# Design review: antibody Fv variants against the nucleoid-associated protein CFK52_01580

Target, nucleoid-associated protein CFK52_01580 from Chloracidobacterium: MKLPGLDRLPGFERAMEQMQQKQEEMKRALESARCEGASGGGMVRVTVNGLKQVISVKLDPEALSDKEMLEALIVAAVNEAGRRADEATQQQMQQQMSGLLGNLKIPGMS

Starting Fv: VH: QVQLVQSGAEVKKPGASVKVSCKGSGYTFTDSYIHWVRQAPGQRLEWIGEIYPKSGDTYYNQKFKGRVTLTVDISASTAYMELSSLRSEDTAVYYCARLEDLKKFLRTLGVWGQGTLVTVSS VL: DVVMTQSPLSLPVTPGEPASISCRSSQSLEGLKIVIQLNWYLQKPGQSPQLLIYGASNRFSGVPDRFSGSGSGTDFTLKISRVEAEDVGVYYCMQNYQFKITFGQGTKVEIK

Structure prediction before any mutation:
Amino acid sequence: MKLPGLDRLPGFERAMEQMQQKQEEMKRALESARCEGASGGGMVRVTVNGLKQVISVKLDPEALSDKEMLEALIVAAVNEAGRRADEATQQQMQQQMSGLLGNLKIPGMS
Amino acid sequence: QVQLVQSGAEVKKPGASVKVSCKGSGYTFTDSYIHWVRQAPGQRLEWIGEIYPKSGDTYYNQKFKGRVTLTVDISASTAYMELSSLRSEDTAVYYCARLEDLKKFLRTLGVWGQGTLVTVSS
Amino acid sequence: DVVMTQSPLSLPVTPGEPASISCRSSQSLEGLKIVIQLNWYLQKPGQSPQLLIYGASNRFSGVPDRFSGSGSGTDFTLKISRVEAEDVGVYYCMQNYQFKITFGQGTKVEIK
């Protein structure tokens, strides 16, 4: 949906390019972030990125001794890692949106 | 007999770093996680992080990430905690502790070092 | 983070009398097939913490049977059936279930 009159403002094309650049920077920042979750006193450790993609899983040998317990520990560790990623993402989004809004020059605003 | 013996008290200025050692004896050093915990005067115990000596893998309390580094010297059966950019609120007794497997899926800190007082003052 | 809240924070006692300390967690400490990751420590004056109870109710080796632990979910209790002079110090509950290790504020037990 197009906002009325926005595409007619001076510098609209440049503002759109800056927005795309900021979006790509935000995606790269989230992909490079690392957040860890752990469960069972550290028997399961999961690392995710800011997009909550799982990067690694580490298991202590004792975690392998009971399949149902291991499955529960993995769920817990992934969910903890995800909570940490949400916190990091919220901070990154606030920083990127603040920069984006500061780069938009709307005629008549001073 | 399982023991953890820590280095002596330290006095530091704000902005400096401190490195506390923790020597383990009476067990196979590489078989157990070493945890670090601190206690500021009149405050609760606060977990700093852990290291697995065999692999060197670490996991840190996010509060300290970026300022704390945990390392080991396997040949000396010694773990180290280095805390940088010290502030007055880092004044505390720092403990190392060994993670013990007490029952299946039940593990906690069973053996503690004697503690190392780190005082940060101008 | 899992917040651990103890009560009372100060507990003056007469030797020979019982004592009871409560610990509440901000999240359940069970759900792994009834494996409860709640521990109790005693820090005597001038000493490092020592383990008393693990898994909510198991006494650690060498701990006298006057110490007992109970509870589940979010509510836990440490009891001392008959307080002795050597039991003075600060008692901490601790969890290491899903998150980084966290401790309660401590309960100072002292002779009145």
């Amino acid at each position: 949906m197009k906002l009325p009159g926005l595409d007619r403002l001076p510098g609209f094309e440049r503002a759109m390019e800056q927005m795309q650049q900021k979006q790509e920077e935000m995606k790269r920042a989230l992909e490079s972030a690392r957040c860890e979750g752990a469960s069972g006193g550290g028997m399961v450790r999961v690392t995710v990125n800011g997009l909550k993609q799982v990067i690694s899983v580490k298991l202590d040998p004792e975690a392998l001794s009971d399949k149902e317990m291991l499955e529960a520990l993995i769920v817990a560790a992934v969910n903890e890692a995800g909570r940490r990623a949400d916190e990091a993402t919220q901070q990154q989004m606030q920083q990127q949106m603040s920069g984006l809004l500061g780069n938009l020059k709307i005629p008549g605003m001073s | 007999q399982v023991q953890l013996v820590q280095s002596g008290a330290e006095v530091k200025k704000p902005g400096a770093s401190v490195k506390v050692s923790c020597k383990g004896s009476g067990y196979t050093f590489t078989d157990s996680y070493i945890h670090w915990v601190r206690q500021a005067p009149g405050q609760r115990l606060e977990w700093i992080g852990e290291i697995y000596p065999k692999s060197g893998d670490t996991y840190y309390n996010q509060k300290f990430k970026g300022r704390v580094t945990l390392t080991v010297d396997i040949s000396a059966s010694t773990a180290y905690m280095e805390l940088s950019s010290l502030r007055s609120e880092d004044t505390a007794v720092y403990y190392c502790a060994r993670l013990e497997d007490l029952k299946k899926f039940l593990r906690t800190l069973g053996v503690w070092g004697q503690g190392t007082l780190v005082t940060v003052s101008s | 983070d899992v917040v651990m809240t103890q009560s009372p924070l100060s507990l003056p006692v007469t030797p020979g009398e019982p004592a009871s300390i409560s610990c509440r967690s901000s999240q359940s400490l069970e759900g792994l097939k009834i494996v409860i990751q709640l521990n109790w420590y005693l820090q005597k004056p001038g000493q490092s913490p020592q383990l008393l109870i693990y898994g909510a109710s198991n006494r650690f080796s060498g701990v006298p049977d006057r110490f007992s632990g109970s509870g589940s979910g979010t509510d836990f209790t440490l009891k001392i059936s008959r307080v002795e002079a050597e039991d003075v110090g600060v008692y901490y509950c601790m969890q290491n279930y899903q998150f980084k290790i966290t401790f309660g504020q401590g309960t100072k037990v002292e002779i009145k």

The site combined a small sheet with a helical surface. A strand from E36 to S39 led through a glycine turn, G40 to G42, into M43 and R45. Beside it lay the acidic D60, E62 and D66, a hydrophobic patch of M69, A72, L73 and A76, and then E80 and R84.

Antibody residues are marked HC (heavy chain) or LC (light chain) and numbered sequentially along each chain, while unmarked residues belong to the target. All structures and effects on binding described here were computed, and none was measured. Each mutant was built on the current lead, the best design up to that point.

## 1. HC R107F

HC R107F, in CDR-H3, was predicted to be deleterious. It replaced a positive charge with an aromatic ring, but neither the starting Fv nor the mutant could be placed reliably on the target, so contacts could not explain the result. The starting Fv remained the current lead.

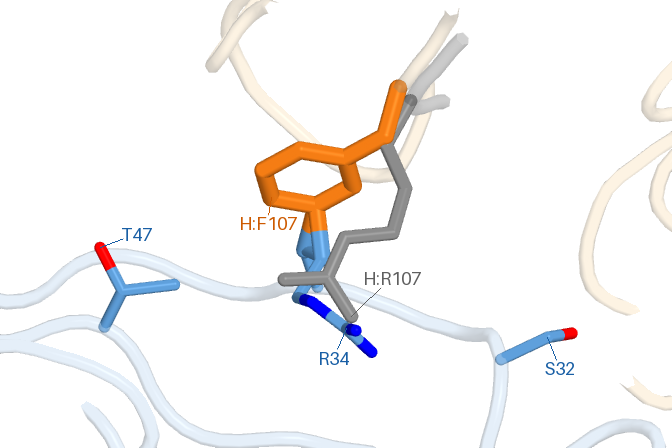
HC R107F with the earlier binder superimposed on the new pose, showing the old side chain in gray, the new one in orange, and target S32, R34 and T47 in blue. Only one of the repeated predictions is pictured each time, with dashes for its possible hydrogen bonds; the text follows the consensus of the predictions, so the two can differ.

## 2. LC G31L

Predicted binding was stronger with LC G31L, in CDR-L1. Whereas the glycine version had no dependable placement, the leucine rested against M69, A72 and L73. Covering this hydrophobic helix face probably helped anchor the Fv. The mutation was carried forward.

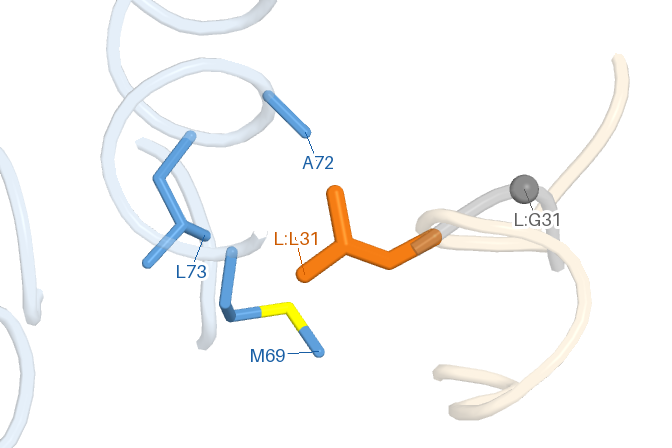
LC G31L with target M69, A72 and L73.

## 3. LC Q37R

With LC Q37R, also in CDR-L1, predicted affinity fell sharply. The glutamine had only grazed G40 and G41, yet the arginine mutant lacked a well-defined binding mode. A glycine turn offers no charged partner, and there may have been too little room for the longer side chain. The glutamine was kept.

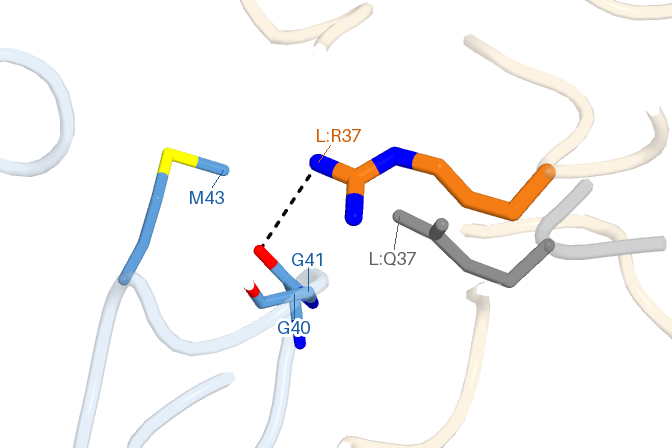
LC Q37R with target G40, G41 and M43.

## 4. HC R107N

HC R107N was computed to be highly unfavorable. In the current lead, the arginine formed salt bridges with D60 and E62, hydrogen-bonded to the G41 backbone and lay against G41 and M43. With asparagine, no reliable complex emerged. Although polar, it presumably lacked the reach and charge to link the turn to the acidic residues, and it was dropped.

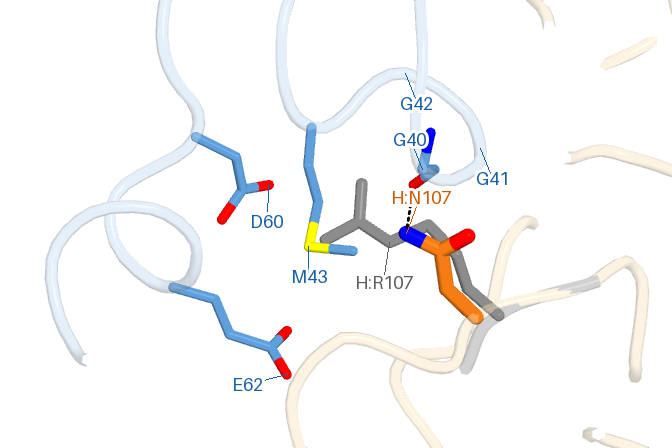
HC R107N with target G40 to M43, D60 and E62.

## 5. LC I34R

Predicted affinity rose greatly with LC I34R. The CDR-L1 isoleucine had made no consistent contact, while the arginine formed a salt bridge with D66 and leaned on M69. Arginine seemed well suited to this boundary, offering an aliphatic stem to the hydrophobic patch and a charged tip to its acidic edge.

Contacts also appeared between HC K104 and E62, LC Q37 and G40, and LC F99 and E36. This mutant became the current lead.

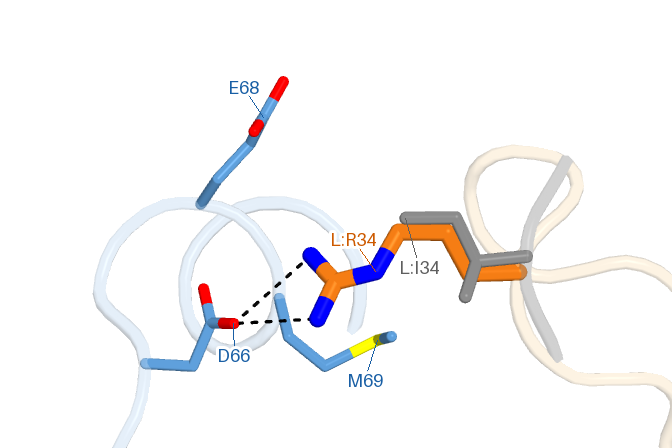
LC I34R with target D66, E68 and M69.

## 6. HC R107Y

HC R107Y made predicted binding much weaker and was set aside. The arginine had touched G40, G41 and M43, bonded to the G41 backbone and paired with D60, whereas the tyrosine mutant's placement was uncertain. Since phenylalanine and asparagine had also lost ground, neither bulk nor hydrogen bonding appeared to substitute for a long, positively charged side chain.

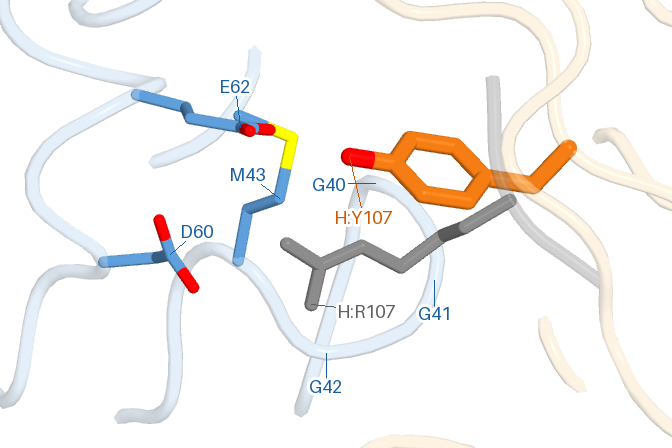
HC R107Y with target G40 to M43, D60 and E62.

## 7. HC F105L

HC F105L, in CDR-H3, was predicted to be strongly deleterious. The phenylalanine had nestled among M43, D66, M69 and L73, with its backbone hydrogen-bonded to E62. Leucine kept only M43 and M69, and HC K104 lost touch with E62. The smaller side chain probably underfilled this space, and the current lead stood.

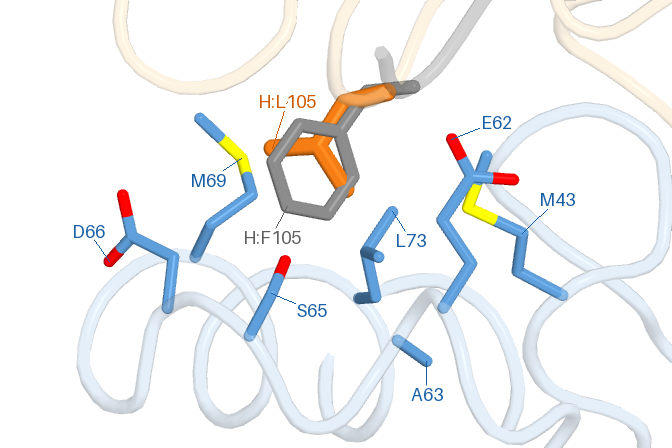
HC F105L with target residues including M43, D66, M69 and L73.

## 8. LC K100P

LC K100P, in CDR-L3, was predicted to be roughly neutral. The lysine's backbone had hydrogen-bonded to E80, while proline, which has no amide hydrogen, merely brushed R84.

Elsewhere, HC Y33 gained a hydrogen bond to D60 and HC Y59 one to the E36 backbone, but HC K104, LC Q37 and LC F99 lost their respective contacts with E62, G40 and E36. These shifts may have cancelled out. The current lead was unchanged.

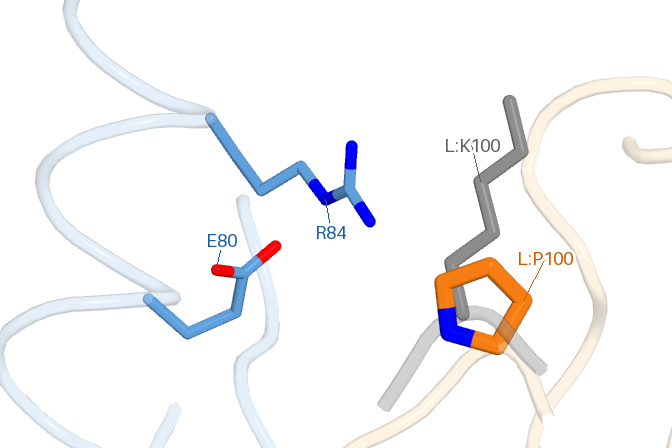
LC K100P with target E80 and R84.

## 9. LC F99I

Predicted affinity fell with LC F99I, in CDR-L3. The phenylalanine had stretched across E36, G37 and A38 while its backbone bonded to E80. Isoleucine reached only A38, and HC Y59 came away from R45. A flat ring likely covered this strand better than a short, branched side chain could. Phenylalanine stayed.

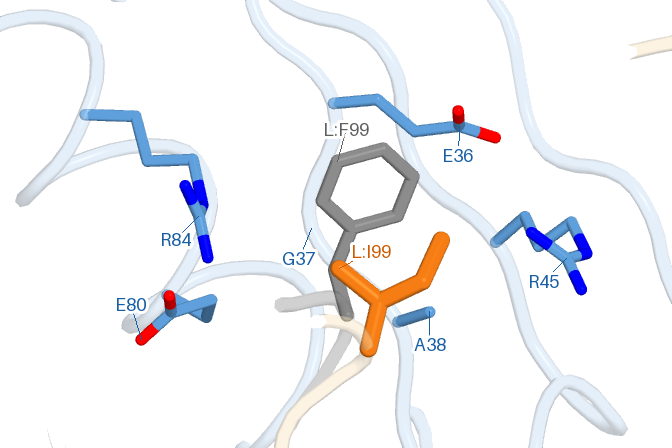
LC F99I with target residues including E36, G37, A38 and E80.

## 10. HC D57Q + HC F105W

The pair HC D57Q + HC F105W was computed to be unfavorable and was not kept. In CDR-H2, the aspartate's salt bridge with K58 gave way to a glancing contact between glutamine and E36. Tryptophan retained the phenylalanine's packing partners and added A63, but lost the backbone hydrogen bond to E62.

HC K104 also parted from E62, and LC Y97 from A76. The lost charge, the larger ring or both could have been responsible.

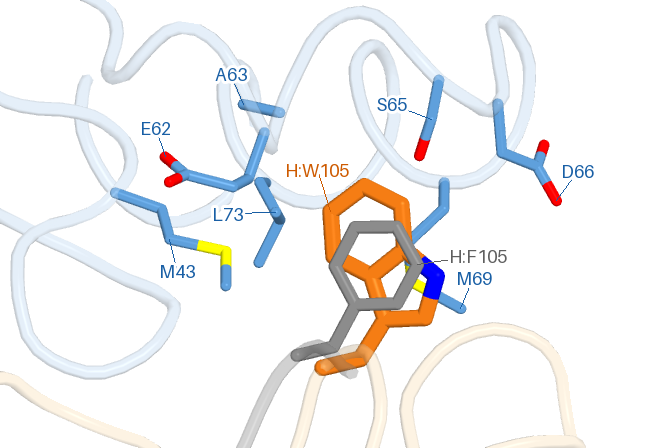
HC F105W with target residues including M43, A63, D66, M69 and L73.

## 11. LC V35F + LC F99N

Predicted binding was far weaker for LC V35F + LC F99N. The new CDR-L1 phenylalanine touched M69, as valine had. The asparagine held only A38, giving up E36, G37 and the backbone bond to E80. HC Y59 moved from R45 to R84, and E62 exchanged its contacts with HC K104 and HC F105 for a salt bridge with HC R107.

The reduced strand coverage resembled that of LC F99I, but a cost from LC V35F could not be excluded. Neither mutation was retained.

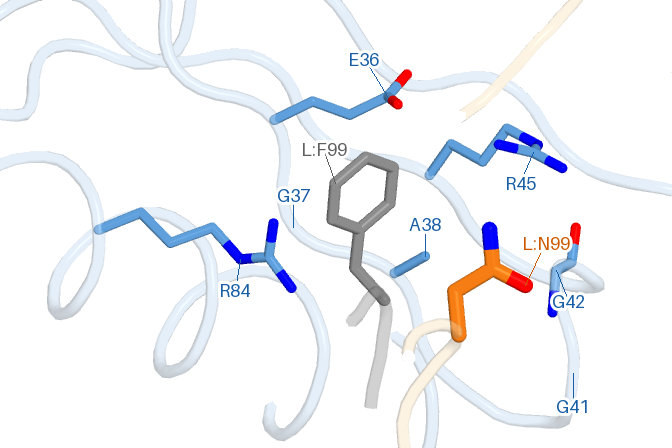
LC F99N with target residues including E36, G37, A38 and R45.

## 12. LC Q98L

LC Q98L, in CDR-L3, was predicted to be beneficial. Glutamine had lain against E80 alone, whereas leucine also reached S39 and A76, apparently filling the space between strand and helix with a nonpolar group.

HC Y33 gained packing and a hydrogen bond with D60, and HC Y59 bonded to the E36 backbone. Contacts lapsed between HC K104 and E62, LC Y97 and A76, and LC F99 and E36. The mutant took over as the current lead.

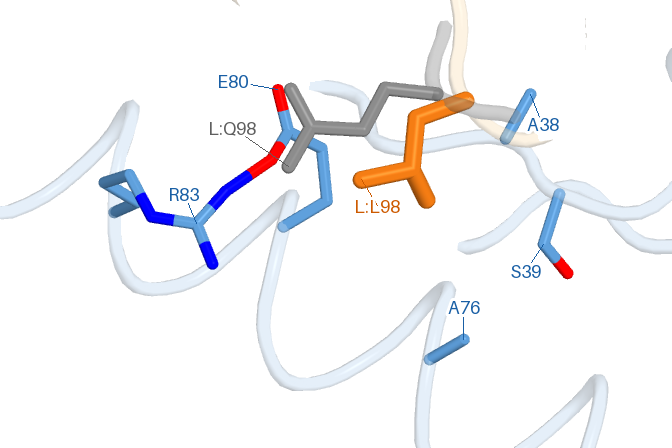
LC Q98L with target A38, S39, A76, E80 and R83.

## 13. HC F105L

Repeated on the current lead, HC F105L again lowered predicted affinity steeply and was discarded. Leucine touched M43 and M69 but surrendered A63, D66 and L73. Packing was also lost between HC Y33 and D60, LC N96 and G41, and LC L98 and S39. This time the backbone bond to E62 survived, which pointed to lost packing as the likelier cause in both cases.

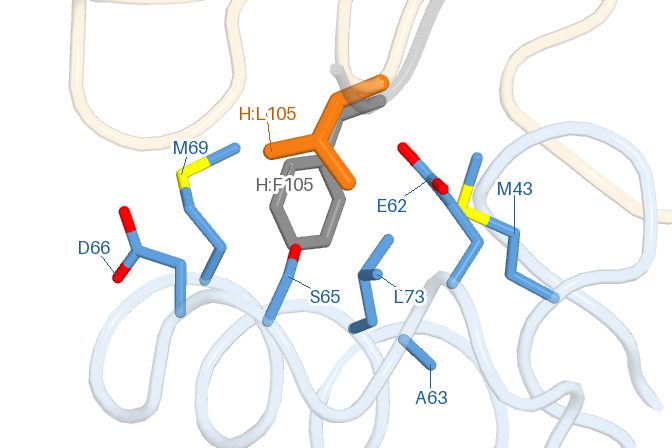
HC F105L with target residues including M43, E62, A63, D66 and L73.

## 14. HC F105Y + LC K100P

Together, HC F105Y + LC K100P strengthened predicted binding. Tyrosine preserved the ring's contacts with M43, A63, D66, M69 and L73, and hydrogen bonds to the backbones of A63 and D66 replaced the bond to E62. HC D101 also came against E62. The proline only skimmed R84, as the lysine had.

The new bonds and the earlier neutral result for LC K100P suggested that tyrosine contributed more, although it was never introduced alone. Both mutations were carried forward.

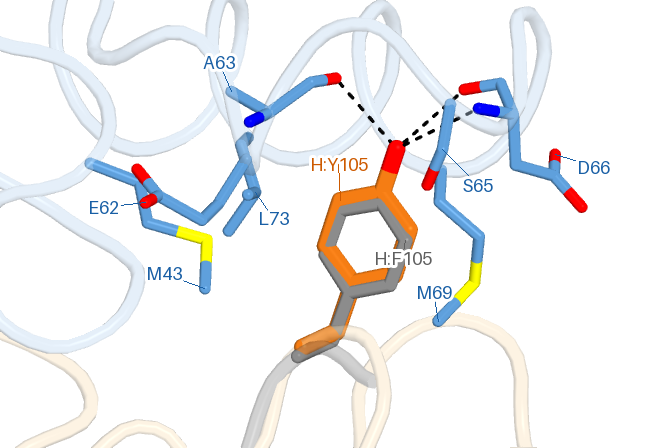
HC F105Y with target residues including M43, A63, D66, M69 and L73.

## 15. LC L98T + LC F99L

LC L98T + LC F99L was computed to be very unfavorable. Threonine hydrogen-bonded to the A38 backbone but gave up the packing against S39, A76 and E80. LC L99 still touched A38, G41 and G42, though its backbone bonded to R84 instead of pairing with that of A38.

HC Y105 left A63 and bonded to S65, HC D101 left E62, and HC E50 gained a salt bridge with R45. The new polar contacts apparently could not make up for the lost fit, though the two mutations' shares were unresolved. Both were rejected.

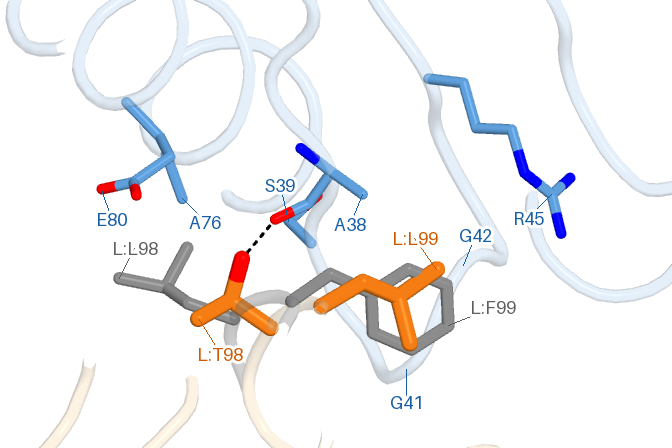
LC L98T + LC F99L with target residues including A38, S39, A76 and E80.

## 16. HC Y105W

Predicted binding was weaker with HC Y105W. Tryptophan touched the same residues as tyrosine but made neither hydrogen bond to the A63 and D66 backbones, and HC D101 lost contact with E62. A well-placed hydroxyl seemed to be worth more here than extra ring area, and tyrosine was retained.

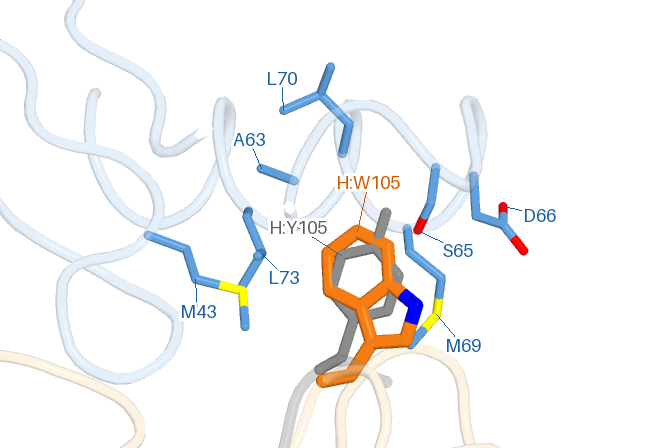
HC Y105W with target residues including M43, A63, D66, M69 and L73.

## 17. LC P100E

LC P100E was predicted to be deleterious. Glutamate lay against R84 and formed a salt bridge with it, where proline had made only faint contact, while HC D101 separated from E62. These contacts did not readily explain the decline, although an ion pair may fail to repay the cost of displacing water from its charges. The proline stayed.

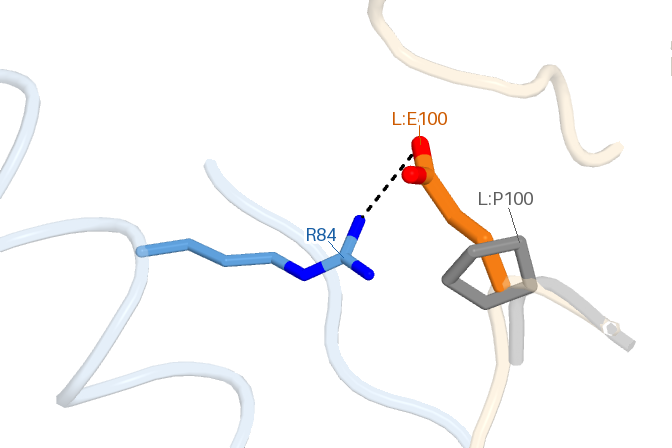
LC P100E with target R84.

## The resulting design

Mutant 14 was the best overall, with far stronger predicted binding than the starting Fv and a confidently modelled interface. It carried HC F105Y + LC G31L + LC I34R + LC Q98L + LC K100P.

Its sequence: VH: QVQLVQSGAEVKKPGASVKVSCKGSGYTFTDSYIHWVRQAPGQRLEWIGEIYPKSGDTYYNQKFKGRVTLTVDISASTAYMELSSLRSEDTAVYYCARLEDLKKYLRTLGVWGQGTLVTVSS VL: DVVMTQSPLSLPVTPGEPASISCRSSQSLELLKRVIQLNWYLQKPGQSPQLLIYGASNRFSGVPDRFSGSGSGTDFTLKISRVEAEDVGVYYCMQNYLFPITFGQGTKVEIK

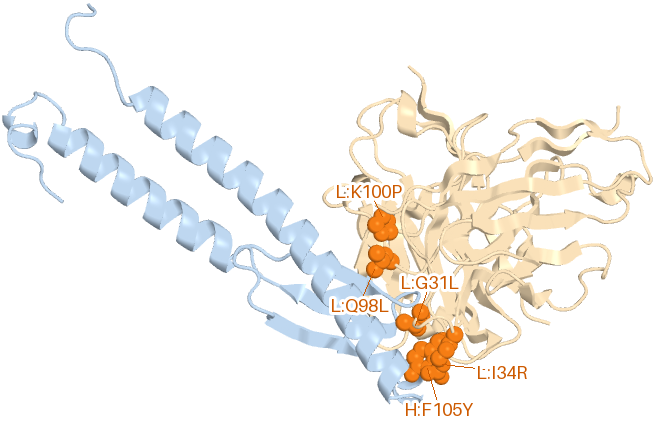
The whole final complex, with the target in pale blue, the binder in pale orange and side chains that differ from the start as orange spheres.

## What this target wants from a binder

In CDR-H3, the predictions favored an aromatic ring at HC 105, set among M43, M69 and L73, and preferably a tyrosine able to bond to the A63 and D66 backbones. At HC 107 they favored arginine, which linked the glycine turn to D60 and E62.

Along the helix, they favored leucine at LC 31 on the hydrophobic patch and arginine at LC 34 beside D66. CDR-L3 did best with leucine at LC 98 and phenylalanine at LC 99, while the backbones of LC N96, LC Y97 and LC F99 paired with those of G41, G40 and A38. HC Y33, HC Y59, LC D1 and LC L32 supplied further modelled contacts but were never varied.

The predictions argued against replacing HC R107, placing leucine or tryptophan at HC 105, shrinking LC F99, or introducing arginine at LC 37 or glutamate at LC 100. An added salt bridge did not guarantee higher predicted affinity. The favored designs covered the hydrophobic surface, preserved backbone pairing around the glycine turn and presented arginines to the acidic residues from D60 to D66.